# Reshaping a minibinder against a MarR-type protein

The target is an HTH marR-type domain-containing protein from Bacilli.

Target sequence: MSLYEQVKRINEAEYTINRLVFKHYKQYLNSGITTQQAVLLDIVYLLKRITVGEIAIEMNISSSAVSQLIAKLEKKQYIKREVNPQNRREVFITLDDKGMEYFKKQDYVEQQVADKIYSKLSSIEIDELERIVNKLREIAMKEL

Starting binder: MLLFDIRVMFAAYKVAQEIKEISKSGSENSKEEIEELIRSVEVAARRYFGSGSPGIFRLVEEFLKE

In silico complex, binder last:
Amino acid sequence: MSLYEQVKRINEAEYTINRLVFKHYKQYLNSGITTQQAVLLDIVYLLKRITVGEIAIEMNISSSAVSQLIAKLEKKQYIKREVNPQNRREVFITLDDKGMEYFKKQDYVEQQVADKIYSKLSSIEIDELERIVNKLREIAMKEL
Amino acid sequence: MLLFDIRVMFAAYKVAQEIKEISKSGSENSKEEIEELIRSVEVAARRYFGSGSPGIFRLVEEFLKE
């Protein structure tokens, strides 16, 4: 069996793991928001406090399109507007309760995968996995 | 890779579902809507999930077969 064929089998096994986890948790993670709304949420989550203009730059879409996404997410309590107490003309977009819940659910699934799957590896096995992946990352950074 | 990211898997699923809905609508704007959707995913992948979210569109293709 060639190296190429072995790498293919590794990739297929990884894909299988991903599909099993997804199938098991997809209803739990289902939020009823669109992809563009989810992208906006990710940006707000990463940057914490951000203006409409900054979101428009990050998403490479118009401020009008951002405002429409924000209106829908605000109505569903994923995000909220907060006036900057230092400058009342400046309004920040931050997470609301449903937005925090959305990310908490993602964190929970990641914890479940560690607890149910990765915990079945010995400490030696998990250490070797981490070492190998880091080595592949270093090789890729150098060769590509 | 040896690692997986449930966020990438779920994002690909959502994109596939939205493509299916756009296609069922029969809209003359379907191609433009799908292109805008793909662009949004590429921006997010490039900016917030690290350089190159490899295989997300391959995952989209797999979910479209369902």

Every structure and outcome here comes from computation, not from measurement.

## Along the binder's helices

Is the pair I6A and K14Y neutral for predicted binding? Binder I6 rests on the target's V21, F22 and V109, and K14 hydrogen-bonds to the backbone of target I33. No, it is detrimental, and the starting design remains the parent. The mutant cannot be placed reliably on the target, so its contacts offer no explanation.

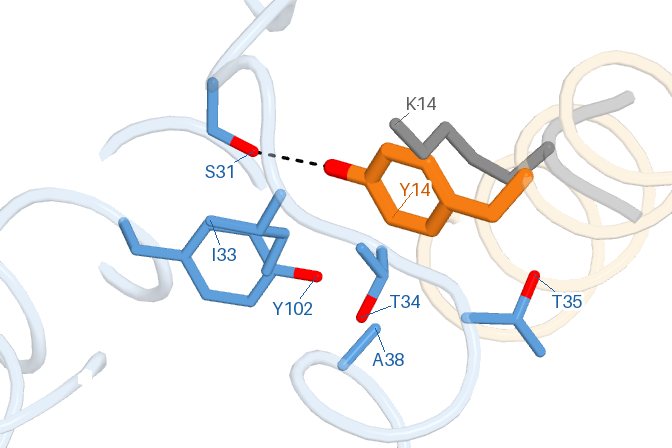
K14Y near target S31, I33 and T35, with the old side chain gray, the new one orange and target residues blue. The close-ups each come from a single predicted structure, whose polar contacts are dashed; the discussion ignores those that don't recur across predictions.

Does L59M retain, exceed or fall short of the parent's predicted binding? Binder L59 lies against target Y15. The mutant retains it and is not kept. Methionine only grazes Y15, suggesting that a close fit here is dispensable.

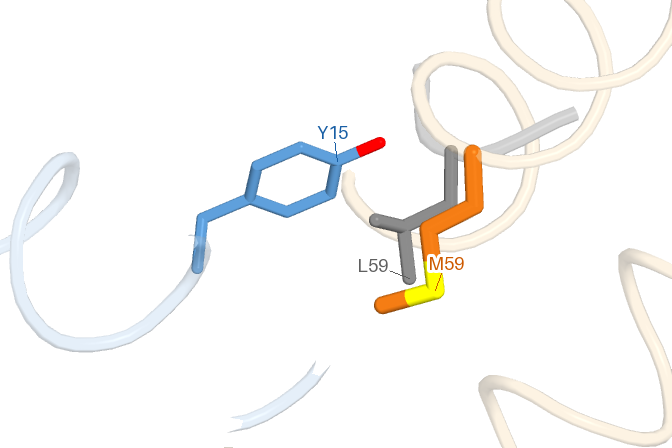
L59M beside target Y15.

What does E62G do to predicted affinity? Binder E62 also leans on target Y15. The change leaves affinity about the same, and the parent stays. Glycine gives up most of the contact, so the glutamate probably contributes little in this design.

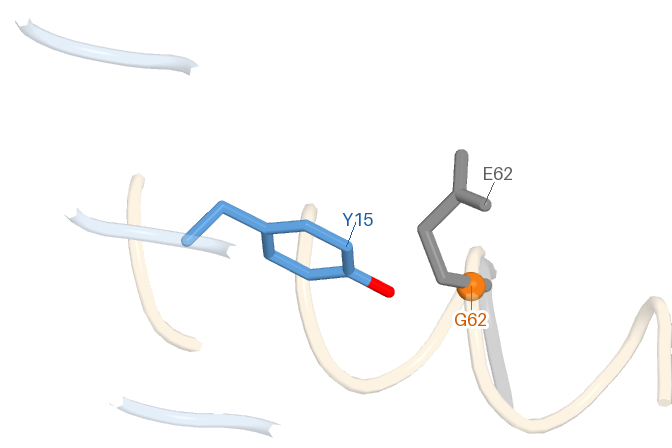
E62G beside target Y15.

What's the verdict on F63Y with E66L? Binder F63 sits against target R19 and F22, while E66 forms a salt bridge with R19. It is unfavorable: predicted binding weakens, and the pair is dropped. No trustworthy arrangement emerges. Losing the charge pair or crowding in a hydroxyl could each be responsible.

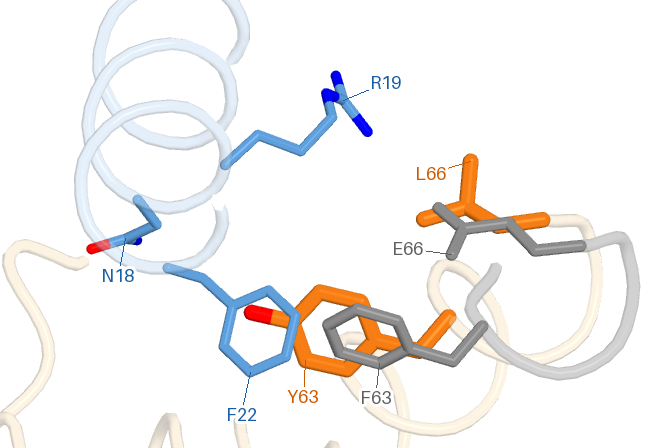
F63Y and E66L with target N18, R19 and F22.

Is F49L a neutral change? Binder F49 just brushes target D42. Yes, it is predicted to be neutral, and it is not adopted. Leucine makes no consistent contact, but there was little to lose.

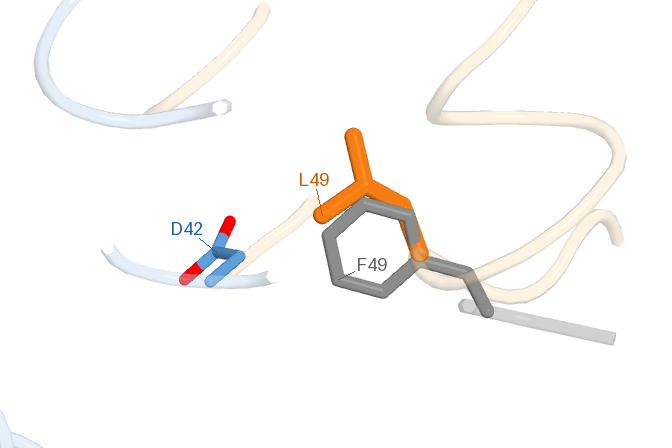
F49L near target D42.

## Around the target's F22 and T35

Does a mutant carrying I6V, F10L, E18D and Y48N keep up with the parent? Binder I6 touches target V21, F22 and V109, and F10 touches F22 and L29. Binder E18 meets target T34 and T35, hydrogen-bonding to T35's side chain and backbone, while Y48 lies on I43 and L46 and bonds to E58. The mutant retains the predicted binding, so the parent stands.

Binder V6 now meets target L29, Q106 and E110, and L10 meets F22, Y102 and Q106. The shorter D18 preserves the bonds to target T35, but N48 hardly reaches the surface. Gains and losses may cancel.

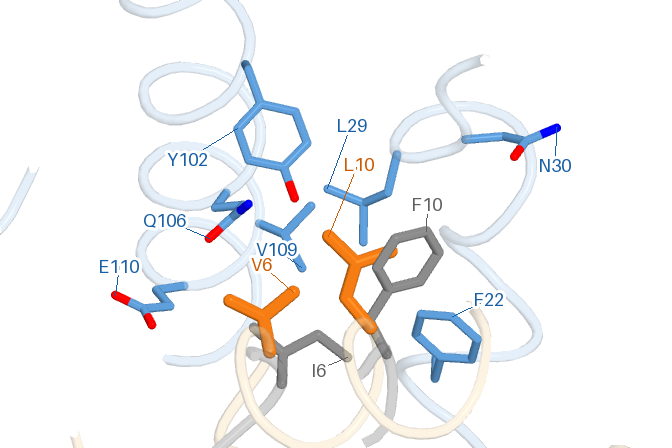
I6V and F10L among target F22, L29, Y102, Q106 and V109.

What do F10L, A11V, E18D and Y48L do to affinity? Binder F10, E18 and Y48 start with the contacts just described, and A11 has no regular partner. The changes raise predicted affinity, and all four pass into the new parent.

The binder shifts on the target. Its L10 fits against target F22, L29 and Q106, V11 skims D42, D18 holds the T35 bonds, and L48 settles against D42, I43 and L46. Leucine plausibly suits that largely greasy patch better than asparagine, but this mutant also differs from the previous one at positions 6 and 11, so no single change earns the credit.

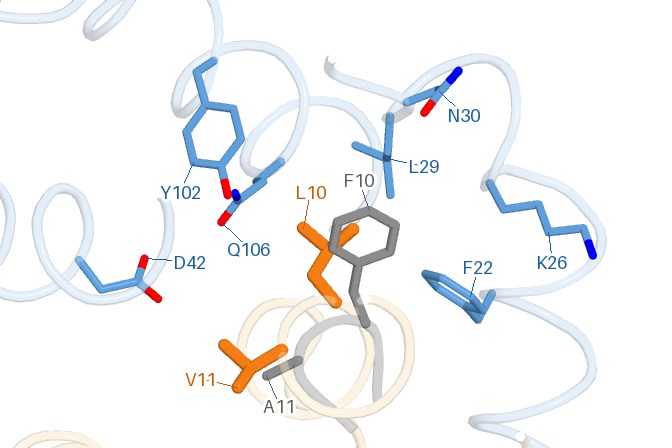
F10L and A11V with target F22, L29, D42 and Q106.

What's the verdict on V15A? Binder V15 hydrogen-bonds to target T35 through its backbone. It is favorable: predicted binding strengthens, and A15 is kept. The backbone bond survives, and binder Y13 gains contact with target K26. Alanine is small and favors helices, which may help this stretch seat itself, though the contacts alone do not show why.

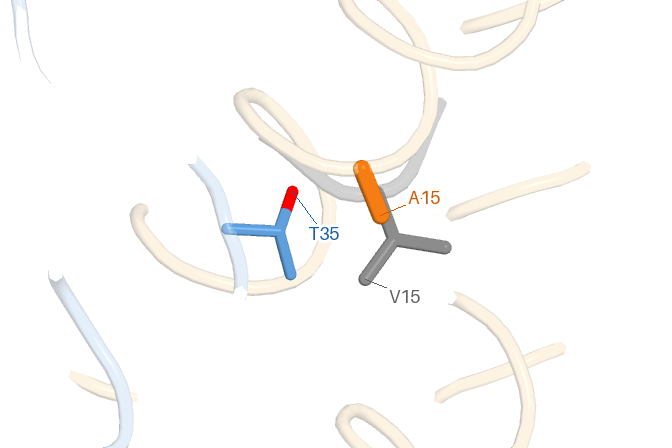
V15A beside target T35.

Is F4T with L10H a neutral pairing? Binder F4 spreads across target N18, V21, V109, E110 and V113, its backbone bonding to N18, while L10 touches F22, L29 and Q106. Yes, the prediction is essentially unchanged, and neither is kept. Binder T4 retains only the backbone bond, while H10 hydrogen-bonds to target Y102 and the L29 backbone. These polar contacts may offset the lost packing.

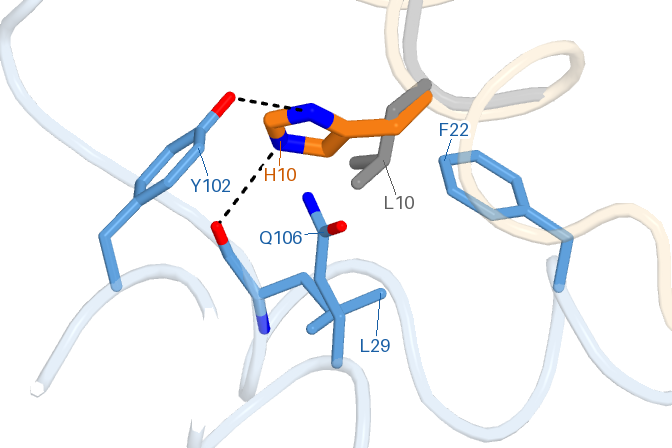
L10H with target F22, L29, Y102 and Q106.

Do F4Y, I6V, L48A and E62R together match, beat or trail the parent? Binder F4 covers that same patch, I6 touches target L29 and Q106, and L48 touches D42. Binder E62 lies against and bonds to target Y15, and pairs with R19. The mutant falls short in predicted binding and is discarded.

Binder Y4 only glances off target E110, V6 moves to V109, and A48 loses its hold. Binder R62 stays on target Y15 and finds a salt bridge with E12. Reduced packing at several sites is a likely cause, though none is isolated.

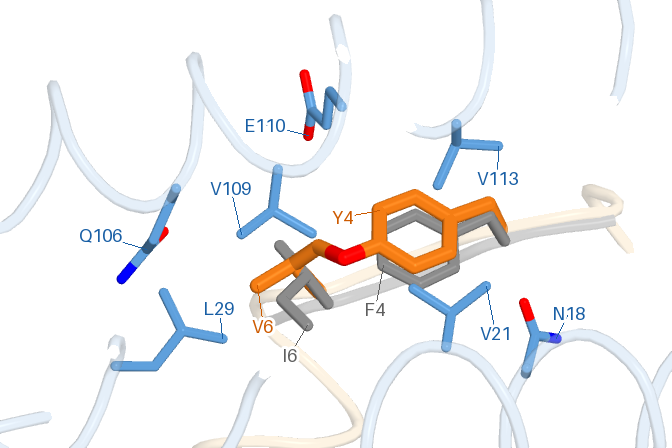
F4Y and I6V with target N18, V21, L29, Q106 and V109.

## The target's surface from S31 to D42

What does A44V do to affinity? Binder A44 touches target V39. Predicted affinity holds steady, and the parent is unchanged. Valine meets the same residue, so its extra bulk appears to fit without adding anything useful.

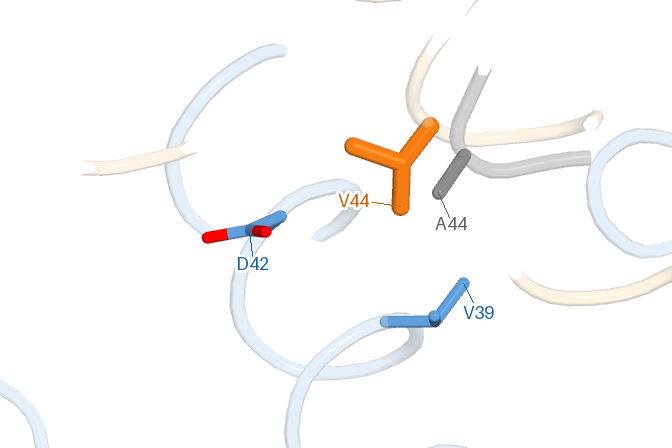
A44V near target V39 and D42.

What's the verdict on K14Y alone? Binder K14 lies along target T34 and T35, bonds to the I33 backbone, and bonds through its own backbone to T35. It is favorable: modelled binding is stronger, and Y14 joins the parent.

Tyrosine lies against target I33, T35 and A38, hydrogen-bonds to the S31 backbone and keeps the backbone link to T35. A ring with a polar tip seems well suited to a nonpolar surface edged by exposed backbone. Its earlier poor showing may therefore reflect the accompanying I6A, or the different parent.

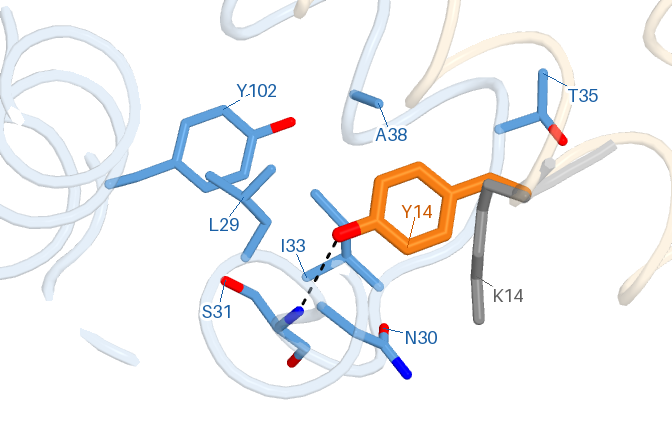
K14Y with target S31, I33, T35 and A38.

Is D18F neutral? Binder D18 touches target T34 and hydrogen-bonds to both the side chain and backbone of T35. No, it is predicted to be detrimental, so aspartate stays. Phenylalanine cannot make those bonds and finds no lasting contact. Glutamate and aspartate both make them, suggesting that this site needs a hydrogen-bond acceptor.

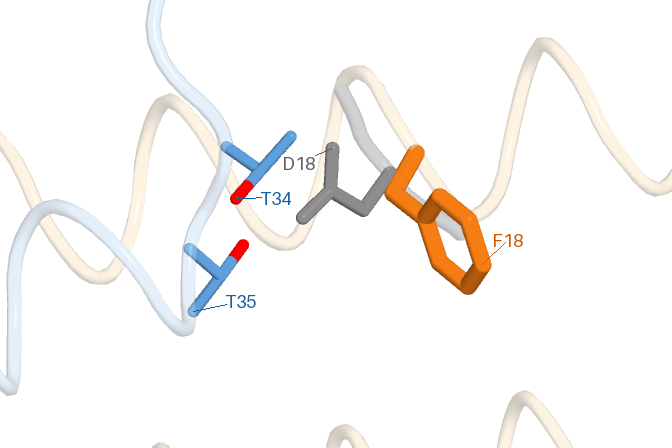
D18F beside target T34 and T35.

## The target's Y15 face and the stretch from Q36 to I61

Do L3F, A15R, E62Q and F63E retain, exceed or fall short of the parent's binding? Binder L3 touches target E14, A15 makes its backbone bond to T35, E62 engages Y15 and R19, and F63 rests on F22. The mutant is predicted to fall far short and is set aside.

Binder F3 makes only faint contact with target N18 and Y118, and R15 keeps the backbone bond. Binder Q62 touches target R19 without the salt bridge, and E63 trades F22 for a salt bridge with K26. Removing a ring from F22 and adding bulk at position 15 are both plausible costs, but they cannot be separated here.

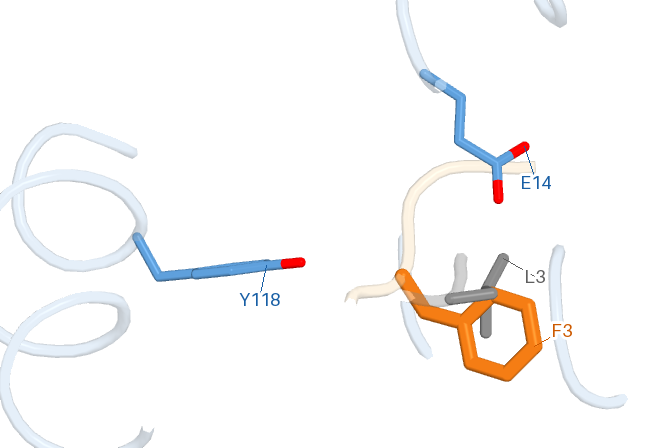
L3F near target E14 and Y118.

What does V11H do to affinity? Binder V11 now sits against target V39. The change reduces predicted affinity, and valine remains. Histidine touches target A38 and V39 and bonds to D42, but binder R7 loses target D42, Y14 loses its packing against T35, and F4 loses its bond to N18. The larger side chain probably disturbs its neighbors more than its new bond repays.

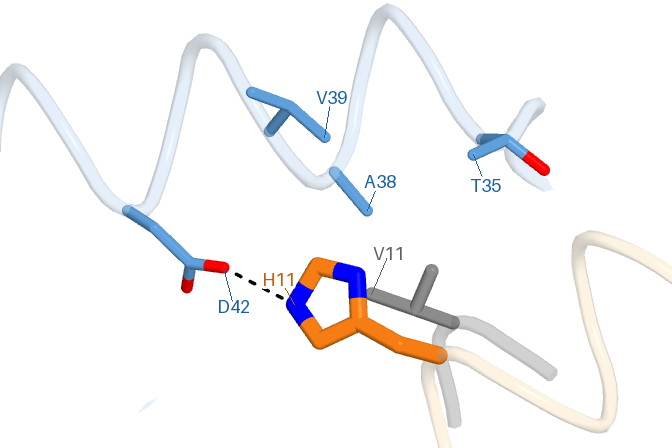
V11H with target A38, V39 and D42.

What's the verdict on S40W with E62D? Binder S40 hydrogen-bonds to target Q36, while E62 bonds to Y15, touches both Y15 and R19, and forms a salt bridge with R19. It is favorable: predicted binding is stronger, and both changes are kept.

Tryptophan spans target Q36, V39, M59 and I61 and hydrogen-bonds to the M59 backbone. Binder D62 retains only the Y15 bond. The newly covered nonpolar surface is the likelier source of the gain, although neither change is tested alone.

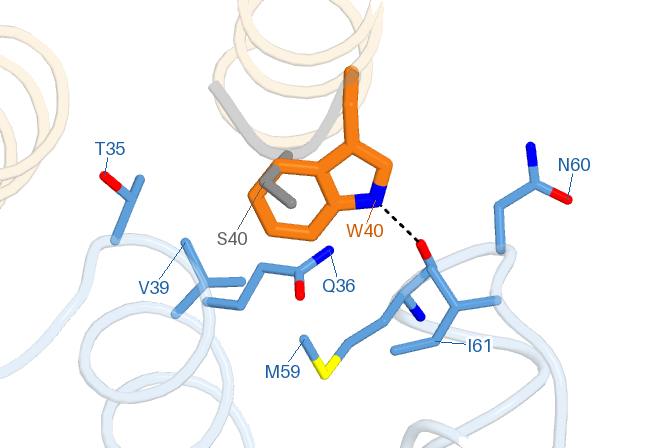
S40W with target Q36, V39, M59 and I61.

## The whole interface

The best design carries F10L, A11V, K14Y, V15A, E18D, S40W, Y48L and E62D. Its interface is modelled with confidence, and its predicted binding is far better than the starting design's.

Final binder: MLLFDIRVMLVAYYAAQDIKEISKSGSENSKEEIEELIRWVEVAARRLFGSGSPGIFRLVEDFLKE

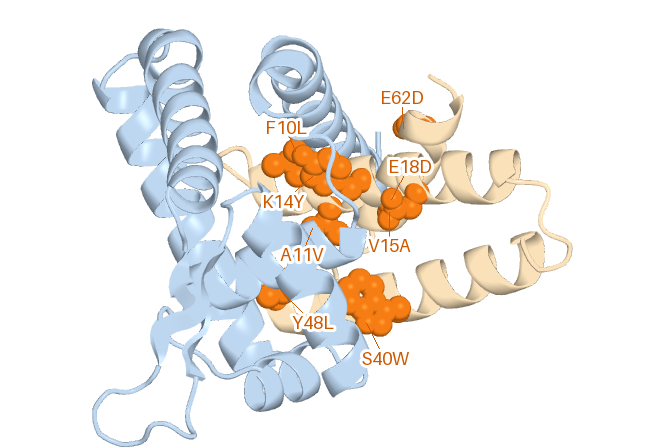
The final complex, with the target pale blue, the binder pale orange and side chains that differ from the start as orange spheres.

The predictions favor a binder whose first helix grips the target around T35, with a tyrosine at position 14, a small alanine at 15 and an acidic hydrogen-bond acceptor at 18. Nearby, binder I6, M9, L10 and Y13 cover the target's F22, L29 and Q106 region, although histidine at 10 is tolerated alongside F4T.

On the second helix, the favored design has tryptophan at 40, against target V39, M59 and I61, and leucine at 48, against D42 and I43, though both arrive with other changes. Binder F63 and E66, facing target F22 and R19, seem worth preserving, while positions 44, 49, 59 and 62 accept at least some substitution.

The clearest things to avoid are a nonpolar ring at 18 and histidine in place of the compact valine at 11. Alanine at 6 or 48, arginine at 15 and replacements for F63 appear only in combinations predicted to bind less well, so they call for caution without being individually to blame.